# Design review: a minibinder against bacterial S23 ribosomal protein

The binder covered a helical face of the bacterial S23 ribosomal protein, where aromatic and aliphatic side chains lay among acidic and basic ones. The starting design, a 77-residue minibinder, met this surface mainly with its first two helices. All structures and changes in binding described here were computed, and none was measured.

Target sequence: MAAFQDGARMRLENLDIWRRSVDLSVEIYQHFAGHRDFGFRDQITRSSLSLPSNIAEGFERASEREKALFLNYAKGSAGELKTQLIIGYRIGYIPEDMSNKWGEEVEQLSRMLFAIMRKLK

Starting binder: MTLEEYRRSLAKLARLVRIIGGRGKAEQLKPVLSMVEISISRLEPRAKVSPEASEILRGYQRLARKAERERRRVEAQ

This is the structural model for those sequences.
């Protein structure tokens, strides 16, 4: 049992953050699907997609150092997304209720990522 | 993850493939394909003993093929 858990294979044991980040990415892609500011759309959708992608990559890595590296990349993507949500709200691309909902979700996911990263030392 | 959670995630990943492929963004299909392949690897052992898991696995495999075809089509343009 212990040998199976020694990091030869990553398990997606805490998939809650992955599922929630996928859900967030889908909502953002849908909101901007017909959006005409292609530059802003491409940046915010890319940031939102990088979040679940880096989480998944981290859980697939065998070493705890590599896991922490990819989860740190995910936190970076969360930071980018927070900024884009603020800007999107202020320039009228994102309604206030969506900006608040998505901002709180990103904040919670970022805190959960940090907690997981602390356990990987 | 439960099989129901895998089924729900499959639907959401399929929607991302459609949206991203329709925009012609091949590079953005790579992260989606990676997530699909991870789910395939997790479902494979369960599919050996569960017909429901086998059905869901086939759905993920079809999506992986679709995402790869869309990525290649867009890159060829």
């Amino acid at each position: 049992m212990a040998a199976f858990q020694d990091g030869a294979r990553m398990r997606l044991e805490n998939l809650d953050i992955w599922r929630r980040s996928v859900d967030l990415s889908v909502e953002i892609y849908q909101h901007f699907a017909g959006h005409r500011d292609f530059g802003f759309r491409d940046q915010i959708t890319r940031s939102s997609l990088s979040l679940p992608s880096n989480i998944a990559e981290g859980f697939e890595r065998a070493s705890e150092r590599e896991k922490a590296l990819f989860l740190n990349y995910a936190k970076g993507s969360a930071g980018e997304l927070k900024t884009q949500l603020i800007i999107g709200y202020r320039i009228g691309y994102i309604p206030e209720d969506m900006s608040n909902k998505w901002g709180e979700e990103v904040e919670q996911l970022s805190r959960m990522l940090f907690a997981i990263m602390r356990k990987l030392k | 993850m439960t099989l129901e959670e895998y089924r729900r995630s499959l639907a959401k990943l399929a929607r991302l493939v459609r949206i991203i492929g329709g925009r012609g963004k091949a590079e953005q299909l790579k992260p989606v394909l990676s997530m699909v392949e991870i789910s395939i690897s997790r479902l494979e052992p369960r599919a050996k003993v569960s017909p429901e898991a086998s059905e869901i696995l086939r759905g993920y495999q079809r999506l992986a093929r679709k995402a790869e075809r869309e990525r290649r089509r867009v890159e060829a343009q």

Each variant was built on the best design so far, the incumbent, and compared with it. All mutations were in the binder.

## 1. I20N and R23N

In binder helix 1, Ile20 rested against target Tyr29, and Arg23 lay against the similarly charged target Arg41. Exchanging both for asparagine was predicted to hurt binding. The variant could not be placed reliably on the target. A short amide is probably a poor substitute for isoleucine beside an aromatic ring, though either mutation could have been responsible.

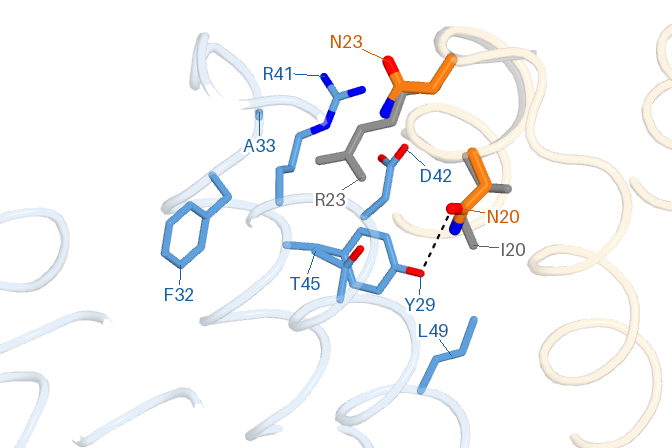
I20N and R23N near target Tyr29 and Arg41, with old side chains in gray, new ones in orange and target residues in blue. These views use one predicted model apiece and draw its polar contacts as dashes; the text counts only contacts that most of the models share.

## 2. L16M and I19F

Leu16 in binder helix 1 touched target Val26 and Tyr29, and binder Ile19 leaned on the same tyrosine. The prediction for L16M with I19F was severely impaired binding. No dependable arrangement of the complex emerged. Both replacements were hydrophobic, which suggested that shape mattered here as well as nonpolar character.

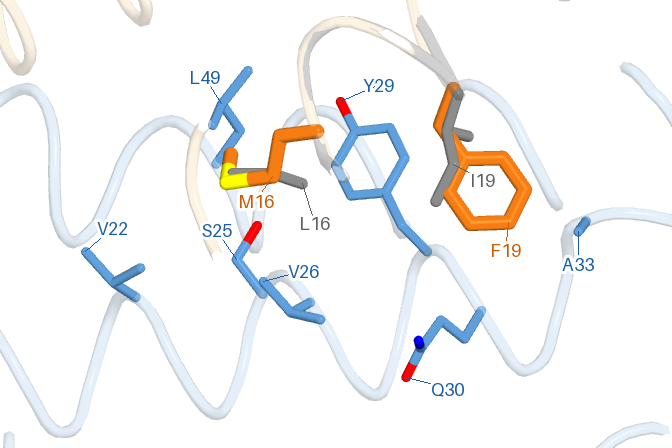
L16M and I19F, overlaid on the earlier pose, near target Val26 and Tyr29.

## 3. L16W and R23Y

Aromatic residues replaced binder Leu16, which met target Val26 and Tyr29, and binder Arg23, beside target Arg41. Modelled binding was far worse than the incumbent's. The binder's position was uncertain, but tryptophan may have been too bulky for the space leucine occupied.

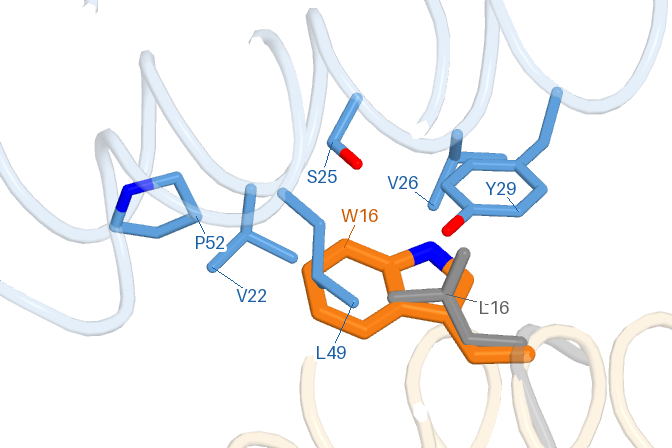
L16W, overlaid on the earlier pose, among target Val26, Tyr29 and Leu49.

## 4. R15I and R23M

Two arginines in binder helix 1 became nonpolar: Arg15, which touched target Gln30, and Arg23, which lay against target Arg41. Predicted binding far surpassed that of the starting design, and this variant became the incumbent.

Binder Ile15 only grazed target Val26 and Gln30, while Met23 settled against target Tyr29 and Arg41. Binder Lys25 also gained packing against target Asp42. Methionine plausibly relieved repulsion between positive charges while offering a flexible, nonpolar partner to the tyrosine ring, although its share could not be separated from that of R15I.

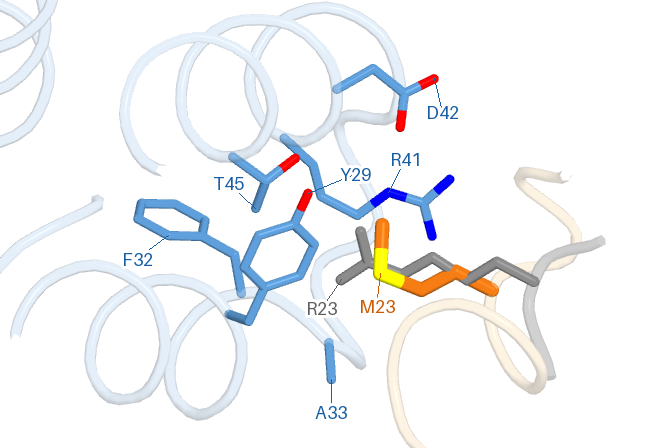
R23M beside target Tyr29, Arg41 and Asp42.

## 5. Y6L and M23H

Tyr6 in binder helix 1 had no lasting contact with the target, whereas Met23 touched target Tyr29 and Arg41. When evaluated, Y6L with M23H hurt predicted binding badly.

Binder Leu6 stayed out of contact. His23 met target Ala33 and formed a backbone hydrogen bond with target Arg41, but no longer covered the tyrosine. The hydrogen bond may have been poor compensation, or Y6L may have disturbed the binder's own fold.

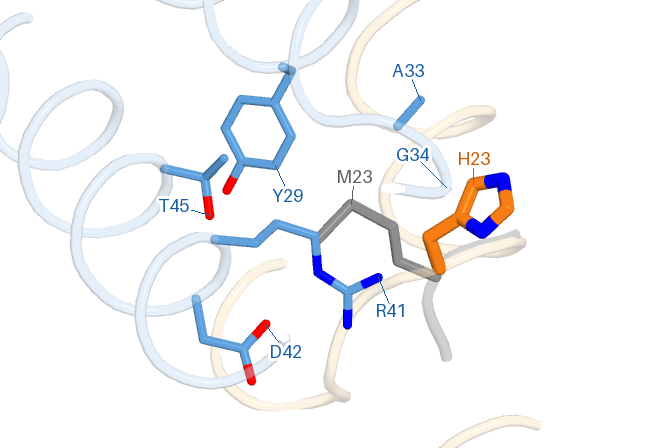
M23H near target Tyr29, Ala33 and Arg41.

## 6. S34R and R42Q

In binder helix 2, Ser34 brushed target Glu57, and Arg42 formed a salt bridge with target Glu60. Modelling S34R with R42Q indicated improved binding, and both were carried forward.

Binder Arg34 lay against target Glu57 and made a salt bridge with it, while Gln42 gave up the old bridge and touched target Phe59. The longer, positive side chain at 34 probably suited this acidic patch better than serine, but it was not tested alone.

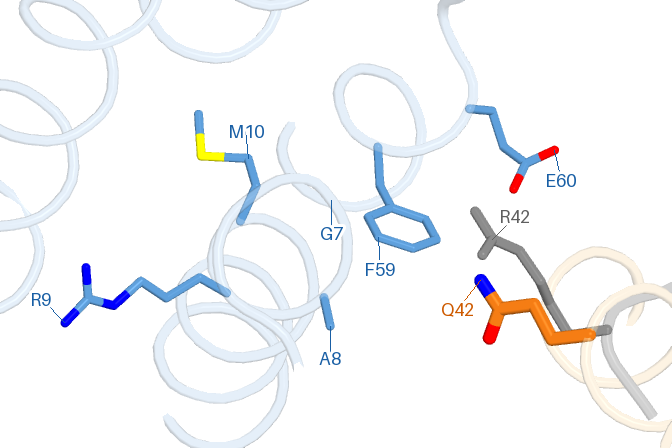
R42Q beside target Phe59 and Glu60.

## 7. M1I and L16K

Met1, at the binder's N terminus, rested on target Leu15 and Trp18, and binder Leu16 on target Val26 and Tyr29. After both were mutated, computed binding was much worse than the incumbent's. No trustworthy pose was found. Burying a lysine charge against nonpolar side chains was a likely cost.

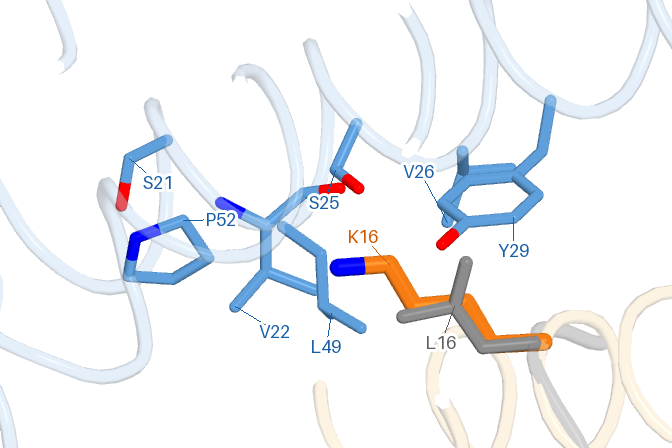
L16K, overlaid on the earlier pose, near target Val26 and Tyr29.

## 8. M1I and L13A

This variant changed binder Met1, which touched target Leu15 and Trp18, and Leu13 in binder helix 1, which shared that tryptophan. Its expected binding trailed the incumbent's by a wide margin. The new contacts could not be established, but shortening the reach of both side chains may have left the indole ring poorly covered.

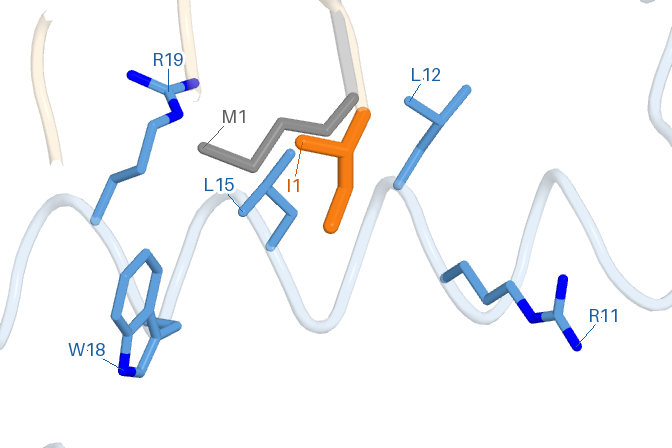
M1I, overlaid on the earlier pose, near target Leu15 and Trp18.

## 9. E5W and K12R

In binder helix 1, Glu5 lay against target Arg19, while Lys12 formed a salt bridge with target Asp23 and touched target Val26. Together, E5W and K12R weakened predicted binding.

Binder Arg12 kept the lysine's contacts, Trp5 met target Trp18 and Arg19, and binder Glu27 gained a salt bridge to target Arg46. These contacts did not explain the decline, though removing a negative charge near target Arg19 may have contributed.

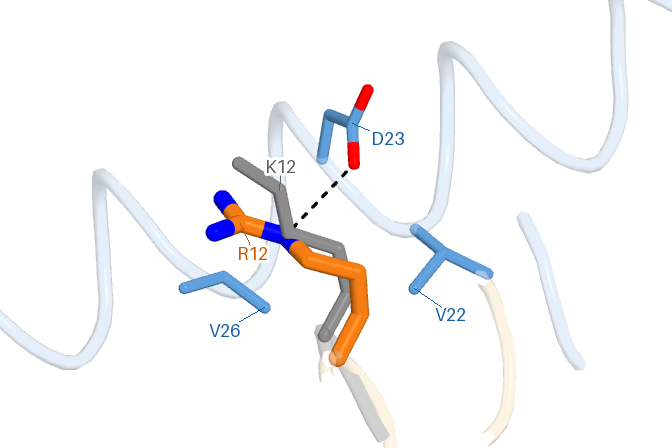
K12R beside target Asp23 and Val26.

## 10. I15L and M35S

Binder Ile15 touched target Val26, and Met35 in binder helix 2 nestled among target Trp18, Pro52 and Ser53. The calculation for I15L with M35S gave greatly impaired binding. The binder had no well-defined placement. Serine was probably too small and polar to fill methionine's space, although a cost from I15L could not be excluded.

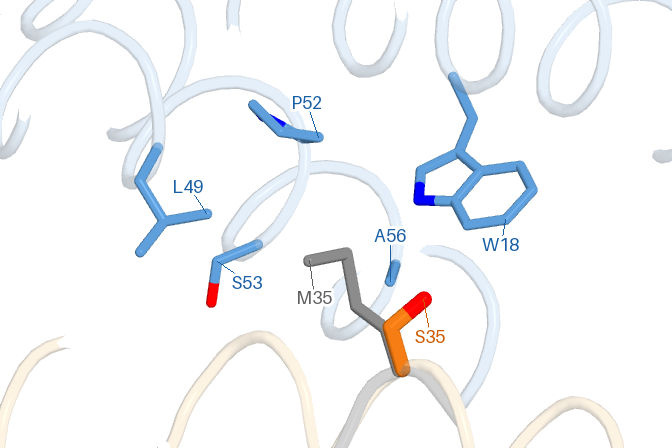
M35S, overlaid on the earlier pose, near target Trp18, Pro52 and Ser53.

## 11. L16N and K25R

Binder Leu16 sat against target Val26 and Tyr29, and Lys25, in the loop after helix 1, made a salt bridge with target Asp42. With L16N and K25R, binding was predicted to be far poorer than the incumbent's. The pose remained unresolved. Since arginine preserved the loop's charge, the polar amide at 16 seemed the likelier cause.

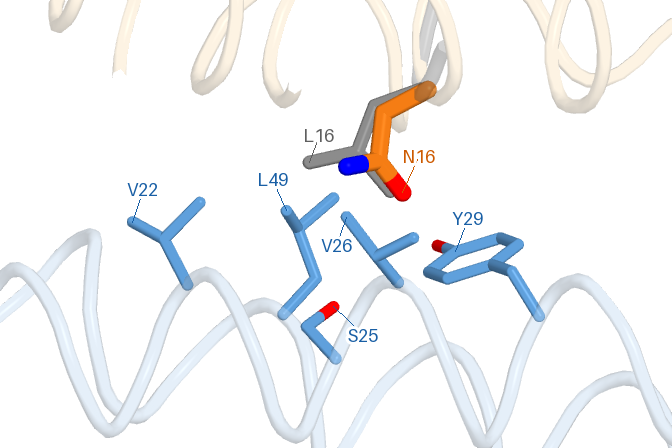
L16N, overlaid on the earlier pose, near target Val26 and Tyr29.

## 12. S9E and I15A

Along binder helix 1, Ser9 touched target Trp18 and Ile15 touched target Val26. Modelled binding by the S9E and I15A variant resembled that of the incumbent, which was retained.

Binder Glu9 reached target Trp18 and Arg19, while Ala15 made no lasting contact. Binder Glu5 lost its packing against target Arg19, and binder Lys12 shifted its packing from target Val26 to Val22 and Asp23. Either gains offset losses or the isoleucine had contributed little.

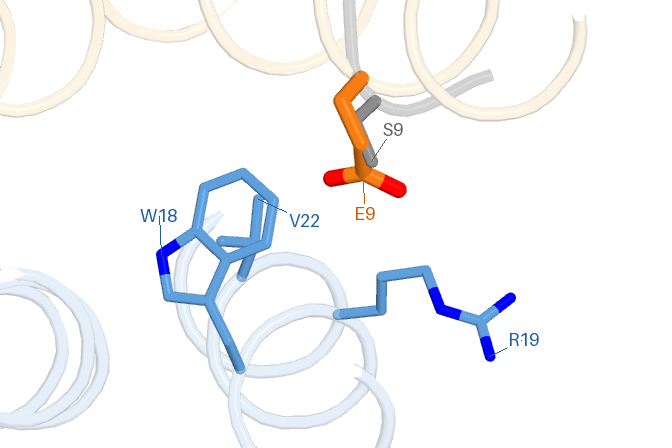
S9E beside target Trp18, Arg19 and Val22.

## 13. L16F and M23V

Binder Leu16 and Met23 both touched target Tyr29, with the former also meeting target Val26 and the latter target Arg41. Evaluation of L16F with M23V showed a large loss of predicted binding.

Binder Phe16 contacted target Val22, Val26, Leu49 and Pro52, and Val23 only skimmed target Leu49. Neither retained the tyrosine, suggesting that broader contact elsewhere could not replace a close fit around that ring.

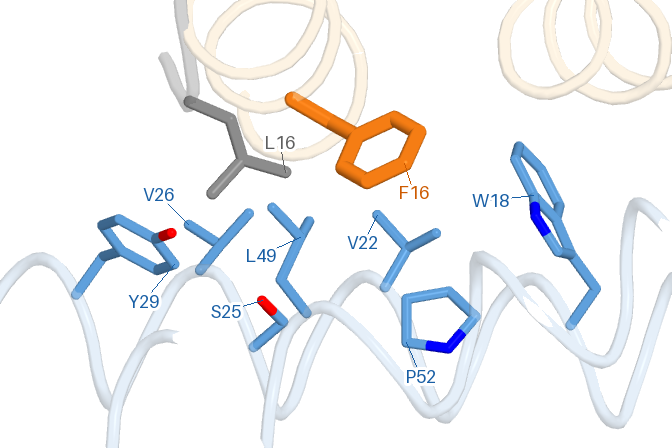
L16F among target Val22, Val26, Tyr29, Leu49 and Pro52.

## 14. M1I and Q28F

Binder Met1 covered target Leu15 and Trp18, and Gln28 in binder helix 2 hydrogen-bonded to target Tyr29. The prediction for M1I with Q28F was sharply reduced binding.

Binder Ile1 kept only target Leu15, and Phe28 lay against target Arg46. Phenylalanine cannot reproduce the amide's hydrogen bond, and that loss, the lost tryptophan contact, or both may have mattered.

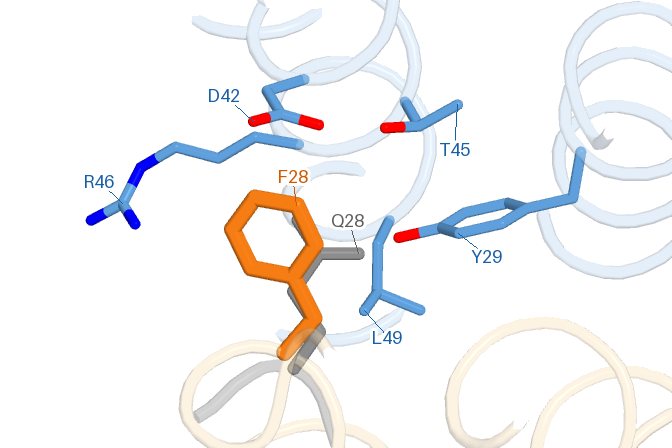
Q28F near target Tyr29 and Arg46.

## 15. R8E and E27D

Neither Arg8 in binder helix 1 nor Glu27 in helix 2 consistently touched the target. After R8E and E27D, computed binding was better than the incumbent's, and the variant took its place.

Binder Glu8 made glancing contact with target Arg19, as did Asp27 with target Arg46. Such light contacts explained little, but a better charge match at the edge of the interface was plausible.

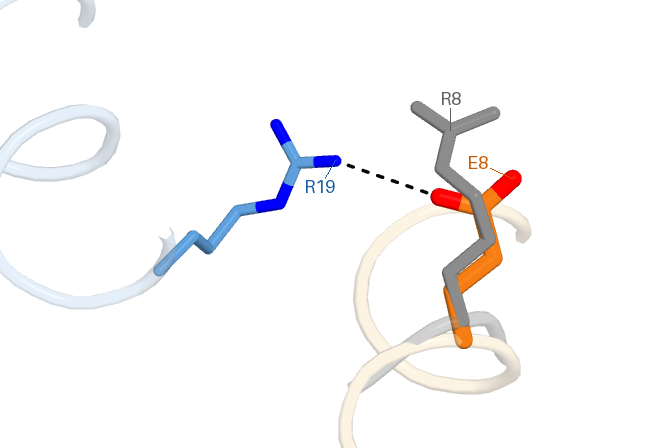
R8E near target Arg19.

## 16. Q42R and R71I

In this incumbent, Gln42 in binder helix 2 had no persistent target contact, nor did Arg71 in helix 3. Predicted binding with Q42R and R71I roughly matched the incumbent's, so neither was kept.

Binder Arg42 restored the salt bridge to target Glu60, and Ile71 stayed out of contact. Binder Ile15 gained packing against target Val26 and Gln30, but binder Lys25 lost packing against target Asp42 and approached the positive target Arg41. The restored bridge may have been worth little, or been offset.

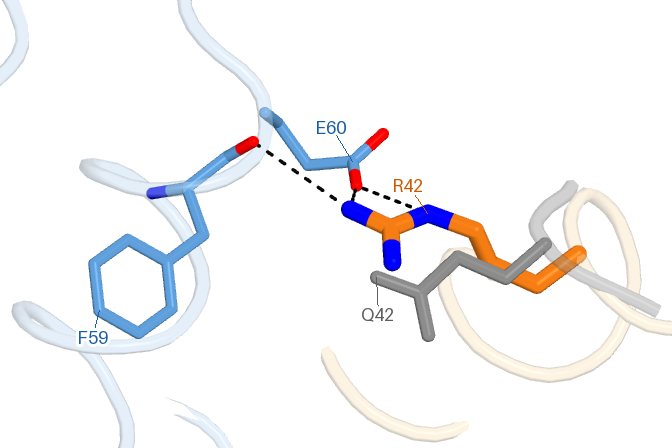
Q42R beside target Phe59 and Glu60.

## 17. E5R and L13M

Binder Glu5 formed a salt bridge with target Arg19, and binder Leu13 lightly touched target Trp18 and Val22. E5R with L13M was computed to hurt binding severely.

The binder shifted on the target. Its Arg5 ended up near the like charge of target Arg46, Met13 met target Tyr29 and Leu49, and Met1 lost target Trp18 and Arg19. Reversing the charge opposite Arg19 may have dislodged the start of helix 1, though L13M could also have contributed.

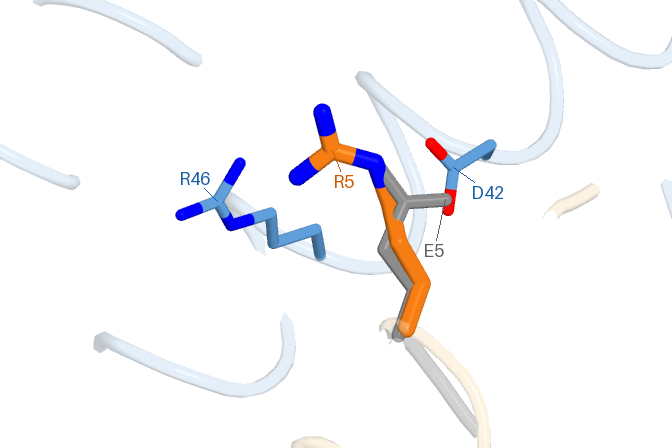
E5R near target Asp42 and Arg46, with the old binder overlaid on the new pose.

## The best design

Variant 15 was the best overall, with predicted binding far better than that of the starting design and a confidently modelled interface. It carried R8E, R15I, R23M, E27D, S34R and R42Q.

Final binder: MTLEEYRESLAKLAILVRIIGGMGKADQLKPVLRMVEISISQLEPRAKVSPEASEILRGYQRLARKAERERRRVEAQ

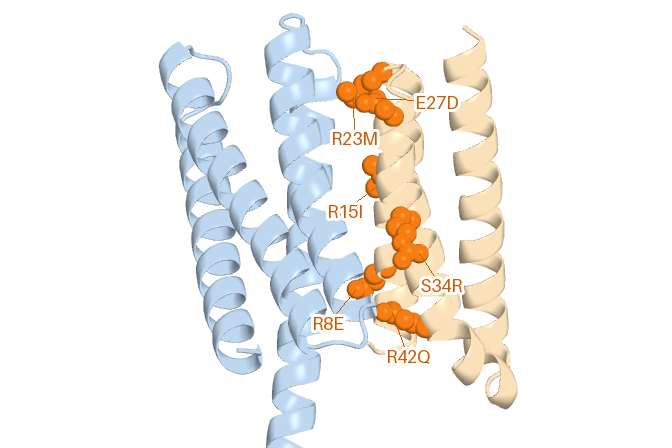
The final complex, with the target in pale blue, the binder in pale orange and side chains that differ from the start as orange spheres.

## What this target wanted from a binder

The predictions favored closely fitted nonpolar side chains around target Tyr29: binder Leu16, Ile19, Ile20 and Met23, with a hydrogen bond from Gln28. Binder Met1 and Met35 covered target Trp18, with Ser9 and Leu13 alongside, while binder Pro31 and Val32, never varied, covered target Leu49.

Around this core, the favored designs paired opposite charges: binder Glu5 with target Arg19, Lys12 with target Asp23, Lys25 with target Asp42, and Arg34 with target Glu57. Binder positions 9, 15 and 42 appeared more tolerant of change.

Because mutations came in pairs, preferences at single positions remained inferences. The clearest warning concerned binder Leu16, where every variant carrying a replacement, whether flexible, aromatic, polar or charged, had far worse predicted binding. The predictions also disfavored variants that traded Met23 for histidine or valine, removed the Gln28 hydrogen bond, shortened the side chains around target Trp18, or gave up the acid at binder position 5.